# Nanobody recognition of a type-4 uracil-DNA glycosylase

The starting design was a nanobody set against a mostly helical face of a bacterial type-4 uracil-DNA glycosylase. All structures and effects came from computing and comparing predicted complexes, not from measurement.

Target sequence: MSEYEELRAACLQCTACALAEKRRQVVFGVGPVPCDLMLIGEAPGADEDEQGIPFVGRAGQLLTKMLSSVNINREADIYIANICKCRPPENRNPEPEEANACKHWLQDQIRLVQPRIMVLAGSVAMRNMLGEEMPGITKARGQWTVCEGIDTLIIFHPSYLLRNASSAVGSPKWLTWQDLRAVKSALEYKKLEGQES

Starting nanobody, numbered sequentially along its chain: EVQLLESGGGLVQPGGSLRLSCAASGFSDSYPTDSWVRQAPGKGPEWVSGIVPIIELYYYADSVKGRFTISRDNSKNTLYLQMNSLRAEDTAVYYCARSKGTYPSSVSGIDYRGQGTLVTVSS

A model of the two together, with the target as the first chain:
Amino acid sequence: MSEYEELRAACLQCTACALAEKRRQVVFGVGPVPCDLMLIGEAPGADEDEQGIPFVGRAGQLLTKMLSSVNINREADIYIANICKCRPPENRNPEPEEANACKHWLQDQIRLVQPRIMVLAGSVAMRNMLGEEMPGITKARGQWTVCEGIDTLIIFHPSYLLRNASSAVGSPKWLTWQDLRAVKSALEYKKLEGQES
Amino acid sequence: EVQLLESGGGLVQPGGSLRLSCAASGFSDSYPTDSWVRQAPGKGPEWVSGIVPIIELYYYADSVKGRFTISRDNSKNTLYLQMNSLRAEDTAVYYCARSKGTYPSSVSGIDYRGQGTLVTVSS
Repeated sequence: MSEYEELRAACLQCTACALAEKRRQVVFGVGPVPCDLMLIGEAPGADEDEQGIPFVGRAGQLLTKMLSSVNINREADIYIANICKCRPPENRNPEPEEANACKHWLQDQIRLVQPRIMVLAGSVAMRNMLGEEMPGITKARGQWTVCEGIDTLIIFHPSYLLRNASSAVGSPKWLTWQDLRAVKSALEYKKLEGQES
Repeated sequence: EVQLLESGGGLVQPGGSLRLSCAASGFSDSYPTDSWVRQAPGKGPEWVSGIVPIIELYYYADSVKGRFTISRDNSKNTLYLQMNSLRAEDTAVYYCARSKGTYPSSVSGIDYRGQGTLVTVSS
């Protein structure tokens, strides 16, 4: 078994925090390994908990369409994971101690996936990875930073787009489309850098 | 074989309307973005409007916003541009175009375009 498969097997048995008590299953992450692009969300919802796959509910389906709109194939081109691997009761936000207990799994995933670009989707992912002092998501989205030594873009969580479905220029959907175009452009630039070595 | 075929151009008076059509064939799903581009005599190409059907996103150049409407009929694989309140400066050859998701800001951002249809706005 690869180191990635061993990590996954161990995570599936994790009981390090109280979220293990009511989850149906651990939602570890999905995608190619290694992968140049990694997206990190908040936590599993009901559909994710049932299926064991991140981002498969309504917000996840919108994410898949948004990725396709910039020629990022969800199955081939991106590794998807969350800060927390277990569904919080009633889909509440994870508590700080739950996120902290779970964070080592994500750190090992980042090491094994070896992304060249990361995307943090939503306030929970942003603040857990970059610190509680970060500005609000509306001001932070679209800004590049460095996280774990990796070029990282902050975007809206897809669930926010569901609640704010306008297609107008400047809407959350329009801004997220612009952010994902920036991700696609950065991936193409990184590909060219690799070829020159 | 991939093909884009524009139609619906013609001569119209200022303030009039035209509807352009673009029939597409031979394309795969890897072209998520459709657009209209125009080129006036002696000028470079100008992007007019774009559509990203899968996320229901529609957007326009400032020069045509409020007057032009882009749409697509997926069952007919046809892109449309409804042009209202036409002005002399709208005179151009109009091309439909497809791209792989790169926002076209120039000709180099367009993967395929048709032969064009002439729109003349004149008294």

CDR2 supplied most of the interface. Its Val52, Ile54 and Ile55 together covered target Lys65, Met66, Ser69 and Trp177. Binder Leu57 lay against target Ser167, Trp174 and Trp177, and binder Tyr59 also met Trp177. Backbone hydrogen bonds tied binder Ile55 to target Lys173 and binder Glu56 to target Ser167.

From CDR1, Pro32 rested on target Ser69 and Asn71, and from CDR3, Tyr103 leaned on target Arg181. Binder Ser30 and Lys100 made backbone hydrogen bonds to target Asn71.

## 1. S30D/S105F

S30D/S105F was predicted to destabilize the complex relative to the starting template. Binder Ser30 had bonded to target Asn71, while Ser105 in CDR3 had no regular partner. The candidate could not be placed reliably, leaving the roles of the added charge and ring unclear.

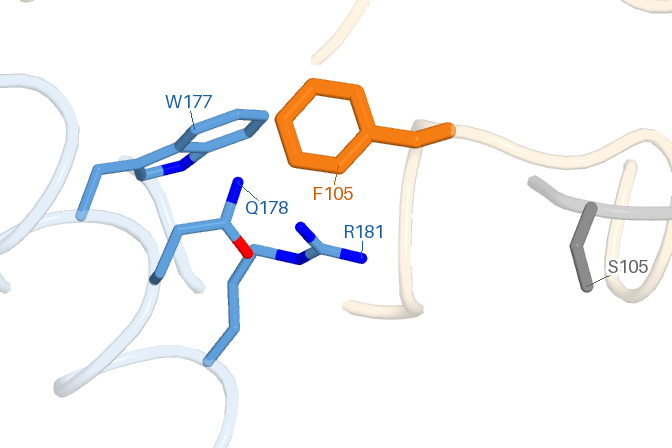
S105F laid onto the template's pose near target Trp177, Gln178 and Arg181, with the old side chain gray, the new one orange and target residues blue. The close-ups each come from a single predicted structure, whose polar contacts are dashed; the text follows the consensus of the predictions, so the two can differ.

## 2. D29S/S105F

D29S/S105F was computed to be unfavorable. Neither Asp29 in CDR1 nor Ser105 in CDR3 had consistently touched the target, and the new binding mode was uncertain, so contacts did not explain the result.

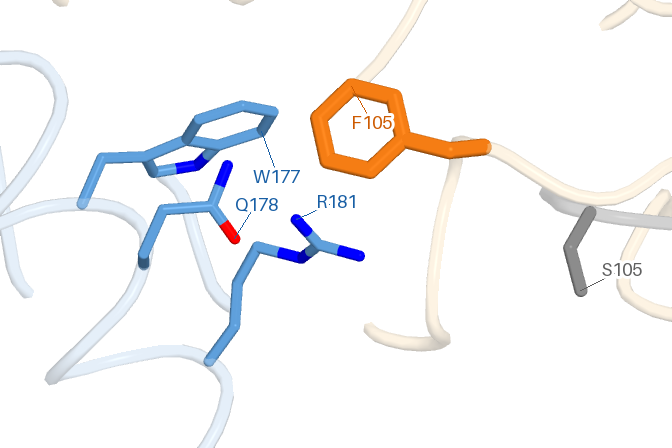
S105F superimposed on the template's pose, with target Trp177, Gln178 and Arg181.

## 3. S30D/T102G/Y103D

S30D/T102G/Y103D was expected to be a much stronger binder and became the template. In CDR3, Asp103 retained the tyrosine's packing against target Arg181 and added a salt bridge, while Gly102 came within grazing distance of that arginine. In CDR1, Asp30 gave up the hydrogen bond to target Asn71 for a faint contact. Charge pairing and a more flexible loop may both have helped, but no mutation was tested alone.

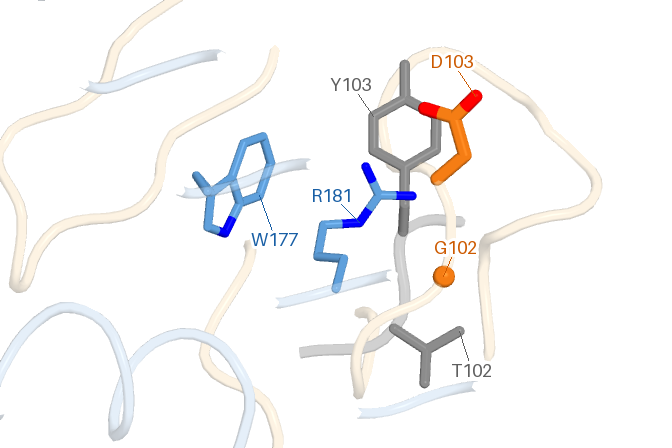
Y103D and T102G beside target Trp177 and Arg181.

## 4. P32A/Y59H

The predicted effect of P32A/Y59H was strongly negative. In the template, Pro32 rested on target Ser69, and Tyr59 on target Val169 and Trp177. No dependable pose emerged, but alanine may have loosened CDR1, and histidine offered a smaller, more polar ring to a nonpolar patch.

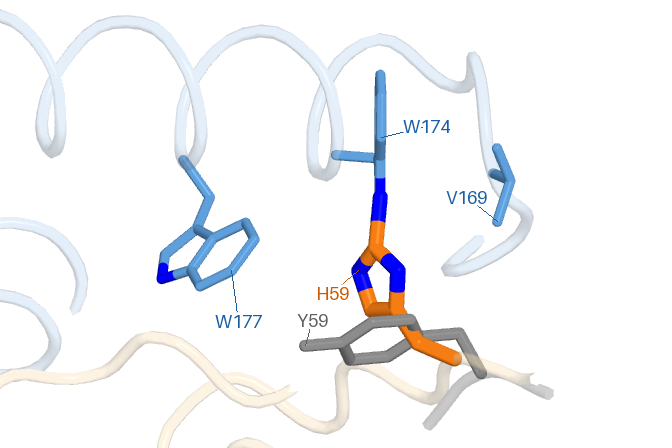
Y59H with target Val169, Trp174 and Trp177.

## 5. L57F/K100N

L57F/K100N was expected to be a weaker binder. Phe57 in CDR2 kept leucine's contacts with target Ser167, Trp174 and Trp177 but lost Lys173. Asn100 in CDR3 packed against target Asn71, which lysine had only brushed. The rigid ring may have fitted less well than branched leucine, although the loss of the lysine could also have mattered.

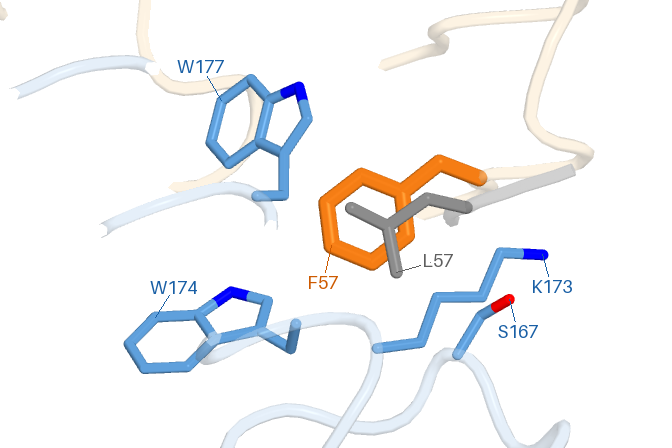
L57F among target Ser167, Lys173, Trp174 and Trp177.

## 6. L57R/G102A

L57R/G102A was predicted to destabilize the complex severely, and its placement was unreliable. Arginine put a charge where binder Leu57 had met the target's tryptophans, plausibly at a cost in desolvation. Alanine also restricted the CDR3 backbone near target Arg181.

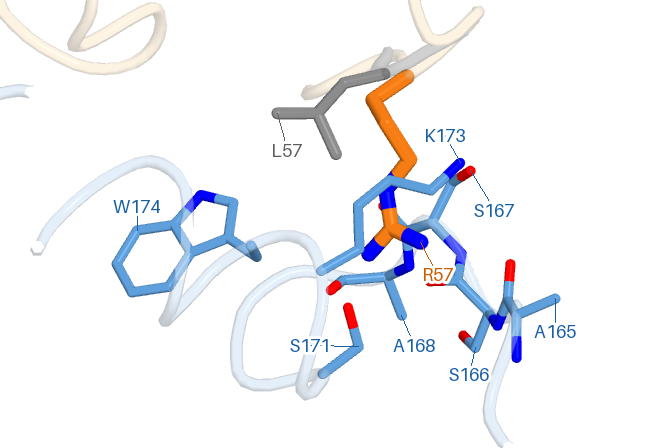
L57R laid onto the template's pose, with target residues including Ser167, Lys173 and Trp174.

## 7. P32A/T33V/E56Y

P32A/T33V/E56Y was computed to be highly unfavorable. Binder Pro32 and, marginally, Thr33 had touched target Ser69, while binder Glu56 had made the backbone bond to target Ser167. With no trustworthy pose, a reshaped CDR1 and a bulkier, less acidic CDR2 both remained possible causes.

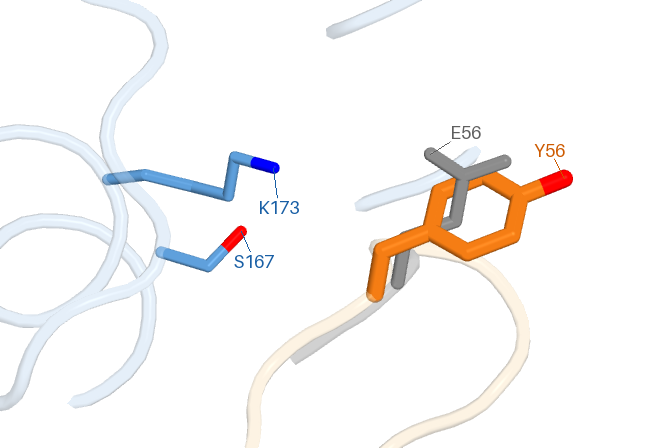
E56Y beside target Ser167 and Lys173.

## 8. Y31S/P104I

For Y31S/P104I, the predicted effect was negative. Ser31 in CDR1 lightly touched target Ser68 and Ser69, whereas tyrosine had no steady partner. Ile104 in CDR3 met target Trp177, as proline had. These contacts did not explain the decline, though proline's ring may have helped hold the loop in shape.

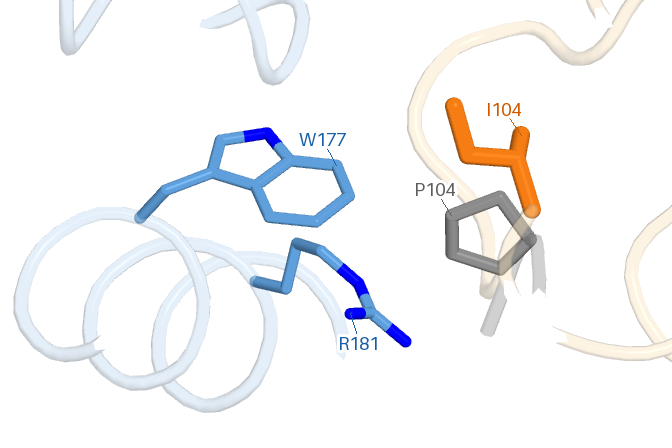
P104I with target Trp177 and Arg181.

## 9. I55P/K100P

I55P/K100P was expected to be a far weaker binder and could not be positioned with confidence. Binder Ile55 had spanned target Lys65, Met66, Ser69 and Trp177 and bonded through its backbone to Lys173. Binder Lys100 had merely skimmed target Val70 and Asn71. Proline has a short reach and no amide hydrogen, so it could have removed central packing and distorted either loop.

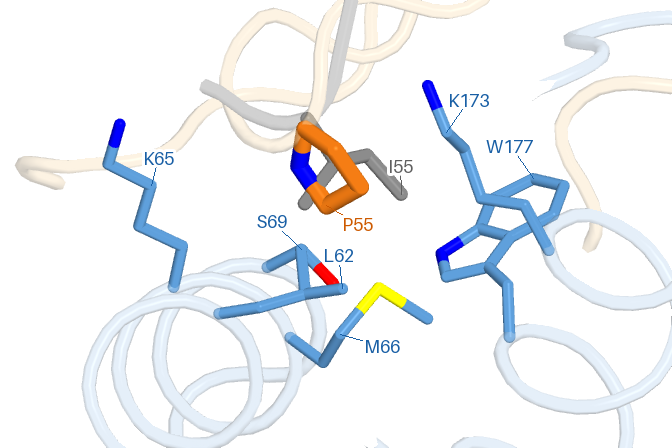
I55P laid onto the template's pose among target Leu62, Lys65, Met66, Ser69, Lys173 and Trp177.

## 10. Y58K/G102A

Y58K/G102A was computed to be unfavorable. Lys58 in CDR2 lost the tyrosine's light contact with target Ser167, while Ala102 in CDR3 grazed target Arg181 as glycine had. Such small contact changes left the cause open, with added positive charge and reduced loop freedom both conceivable.

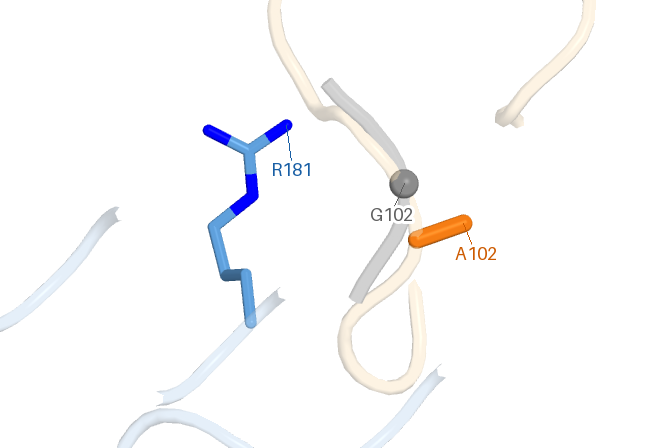
G102A next to target Arg181.

## 11. D29S/P53D/D103S

The predicted effect of D29S/P53D/D103S was about neutral, and the template was retained. Binder positions 29 and 53 had no lasting target contact before or after. Binder Ser103 lost the salt bridge and scarcely reached target Arg181. This suggested that the ion pair was dispensable here, unless the other mutations compensated.

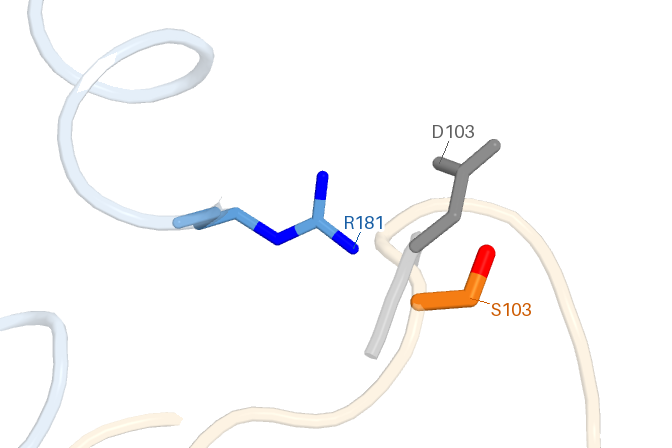
D103S next to target Arg181.

## 12. Y31L/G102W

Y31L/G102W was predicted to destabilize the complex greatly. Binder Tyr31 had made no steady contact, while Gly102 lay just beside target Arg181. An indole may have been too large for that part of CDR3, but the pose was too uncertain to confirm crowding.

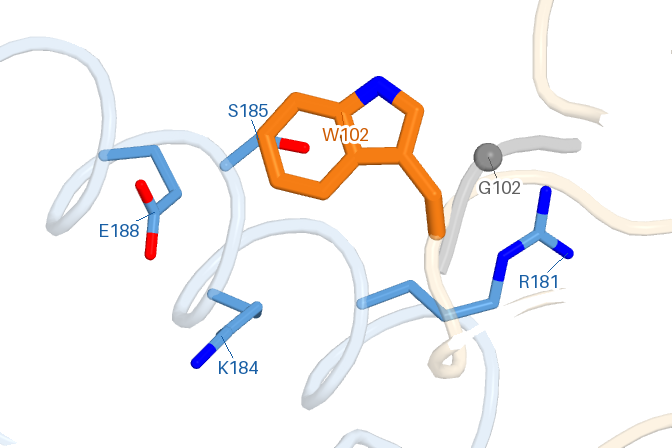
G102W with target Arg181, Lys184, Ser185 and Glu188.

## 13. P32H/I55W/L57I

P32H/I55W/L57I was computed to be strongly unfavorable and yielded no reliable arrangement. All three original residues had packed against the target, binder Pro32 at target Ser69 and the CDR2 pair around target Trp177. Larger rings at 32 and 55 and altered branching at 57 could each have spoiled the fit.

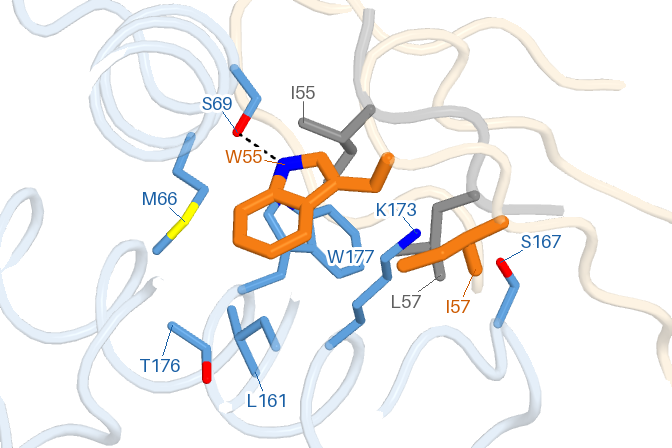
I55W and L57I with target residues including Met66, Ser69, Lys173 and Trp177.

## 14. P32T/E56D

P32T/E56D was predicted to stabilize the complex, and both mutations were carried forward. Thr32 in CDR1 still packed against target Ser69 and added a hydrogen bond to its backbone, which proline could not donate. The shorter Asp56 in CDR2 preserved the charge and the backbone bond to target Ser167. Elsewhere, binder Asp103 lost its salt bridge to target Arg181. The new hydrogen bond may have helped, but its contribution could not be separated from that of E56D.

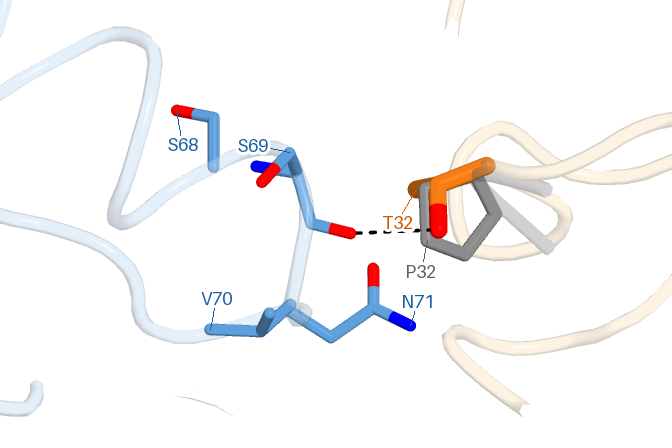
P32T beside target Ser68, Ser69, Val70 and Asn71.

## 15. S28T/T32V/D103S

S28T/T32V/D103S was expected to be a much weaker binder than the new template. Binder Ser28 had no regular partner, and Asp103 now only brushed target Arg181. Valine resembles threonine in shape but lacks its hydroxyl, so loss of the bond to target Ser69 was a plausible cause, although the pose was unresolved.

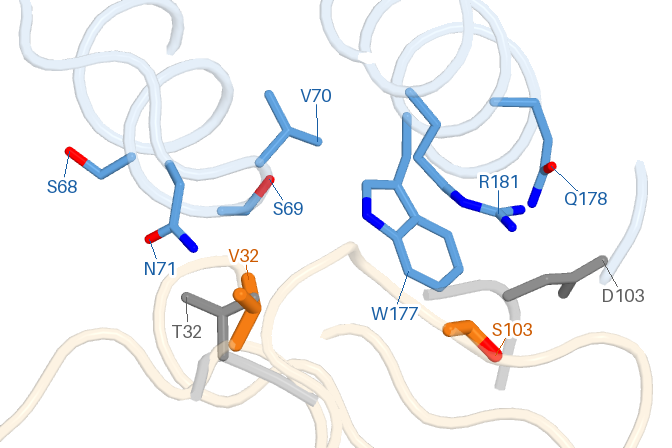
T32V and D103S with target residues including Ser69, Asn71, Trp177 and Arg181.

## 16. T32V/D103G

T32V/D103G had a strongly negative predicted effect. Binder Val32 lost both packing and hydrogen bonding at target Ser69, and binder Gly103 only skimmed target Trp177 and Arg181. Backbone bonds from binder Asp30 to target Asn71 and from binder Gly101 to target Arg181 also disappeared. Suspicion again fell on valine, though position 103 had changed both times.

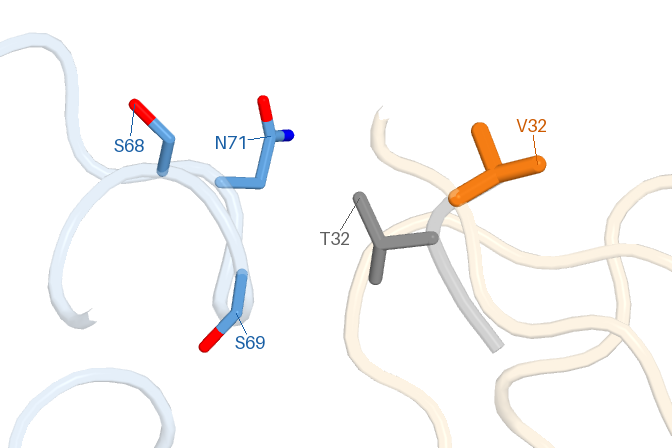
T32V with target Ser68, Ser69 and Asn71.

## 17. T32P/S105F

T32P/S105F was computed to be favorable and became the template. Restored Pro32 in CDR1 packed against target Ser69 without the hydrogen bond. In CDR3, Phe105 reached target Trp174, where serine had offered no steady contact, and Pro104 gained contacts with target Trp174 and Arg181. Binder Asp103 recovered its salt bridge to that arginine, while binder Gly101 lost its backbone bond to it.

Broader CDR3 packing probably contributed. Because candidates 1 and 2 also carried S105F and fared worse, any benefit may have depended on the remodelled loop.

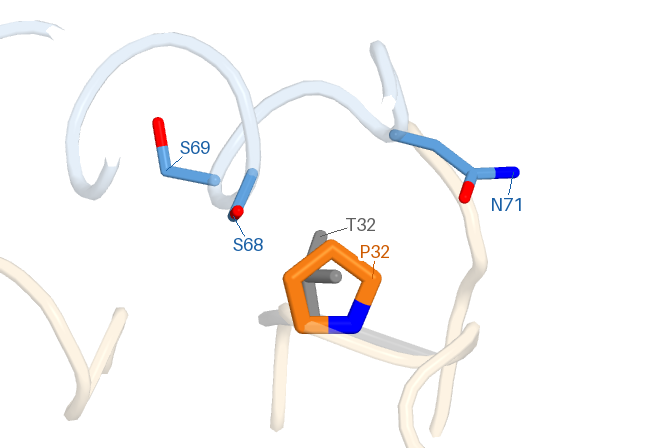
T32P with target Ser68, Ser69 and Asn71.

## The best design and the target's preferences

Candidate 17 ranked best overall and was expected to be a much stronger binder than the start, from which it differed by S30D/E56D/T102G/Y103D/S105F.

Final sequence: EVQLLESGGGLVQPGGSLRLSCAASGFSDDYPTDSWVRQAPGKGPEWVSGIVPIIDLYYYADSVKGRFTISRDNSKNTLYLQMNSLRAEDTAVYYCARSKGGDPFSVSGIDYRGQGTLVTVSS

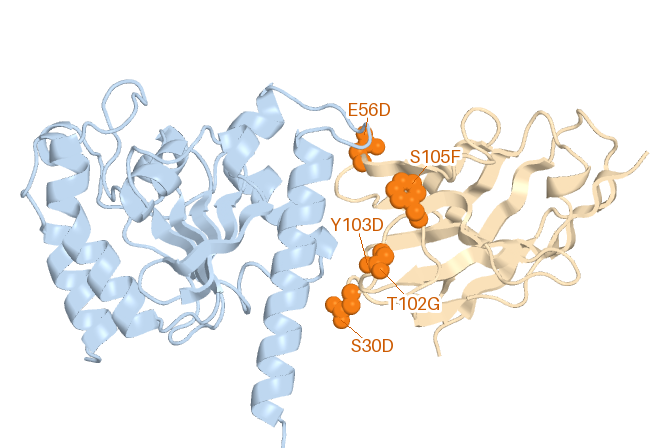
The final complex, with the target pale blue, the binder pale orange and side chains differing from the start as orange spheres.

The predictions favored a hydrophobic CDR2 at the center of this confidently modelled interface. Aliphatic Val52, Ile54, Ile55 and Leu57 covered the surface from target Lys65 and Ser69 to Trp174 and Trp177, flanked by binder Tyr58 and Tyr59. Binder positions 55 and 56 supplied backbone hydrogen bonds, with either glutamate or aspartate serving at 56.

Around that core, the predictions favored proline or hydrogen-bonding threonine at binder position 32, facing target Ser69. The preferred CDR3 combined a small Gly102, an acidic Asp103 opposite target Arg181, and the rings of Pro104 and Phe105 against the target's tryptophan patch. The salt bridge itself did not appear essential.

Disfavored candidates carried proline or tryptophan at binder position 55, replacements for Leu57, Tyr58, Tyr59 or Pro104, larger residues at 102, or alanine, valine or histidine at 32. Each of these came with other mutations, so they are cautions rather than isolated effects.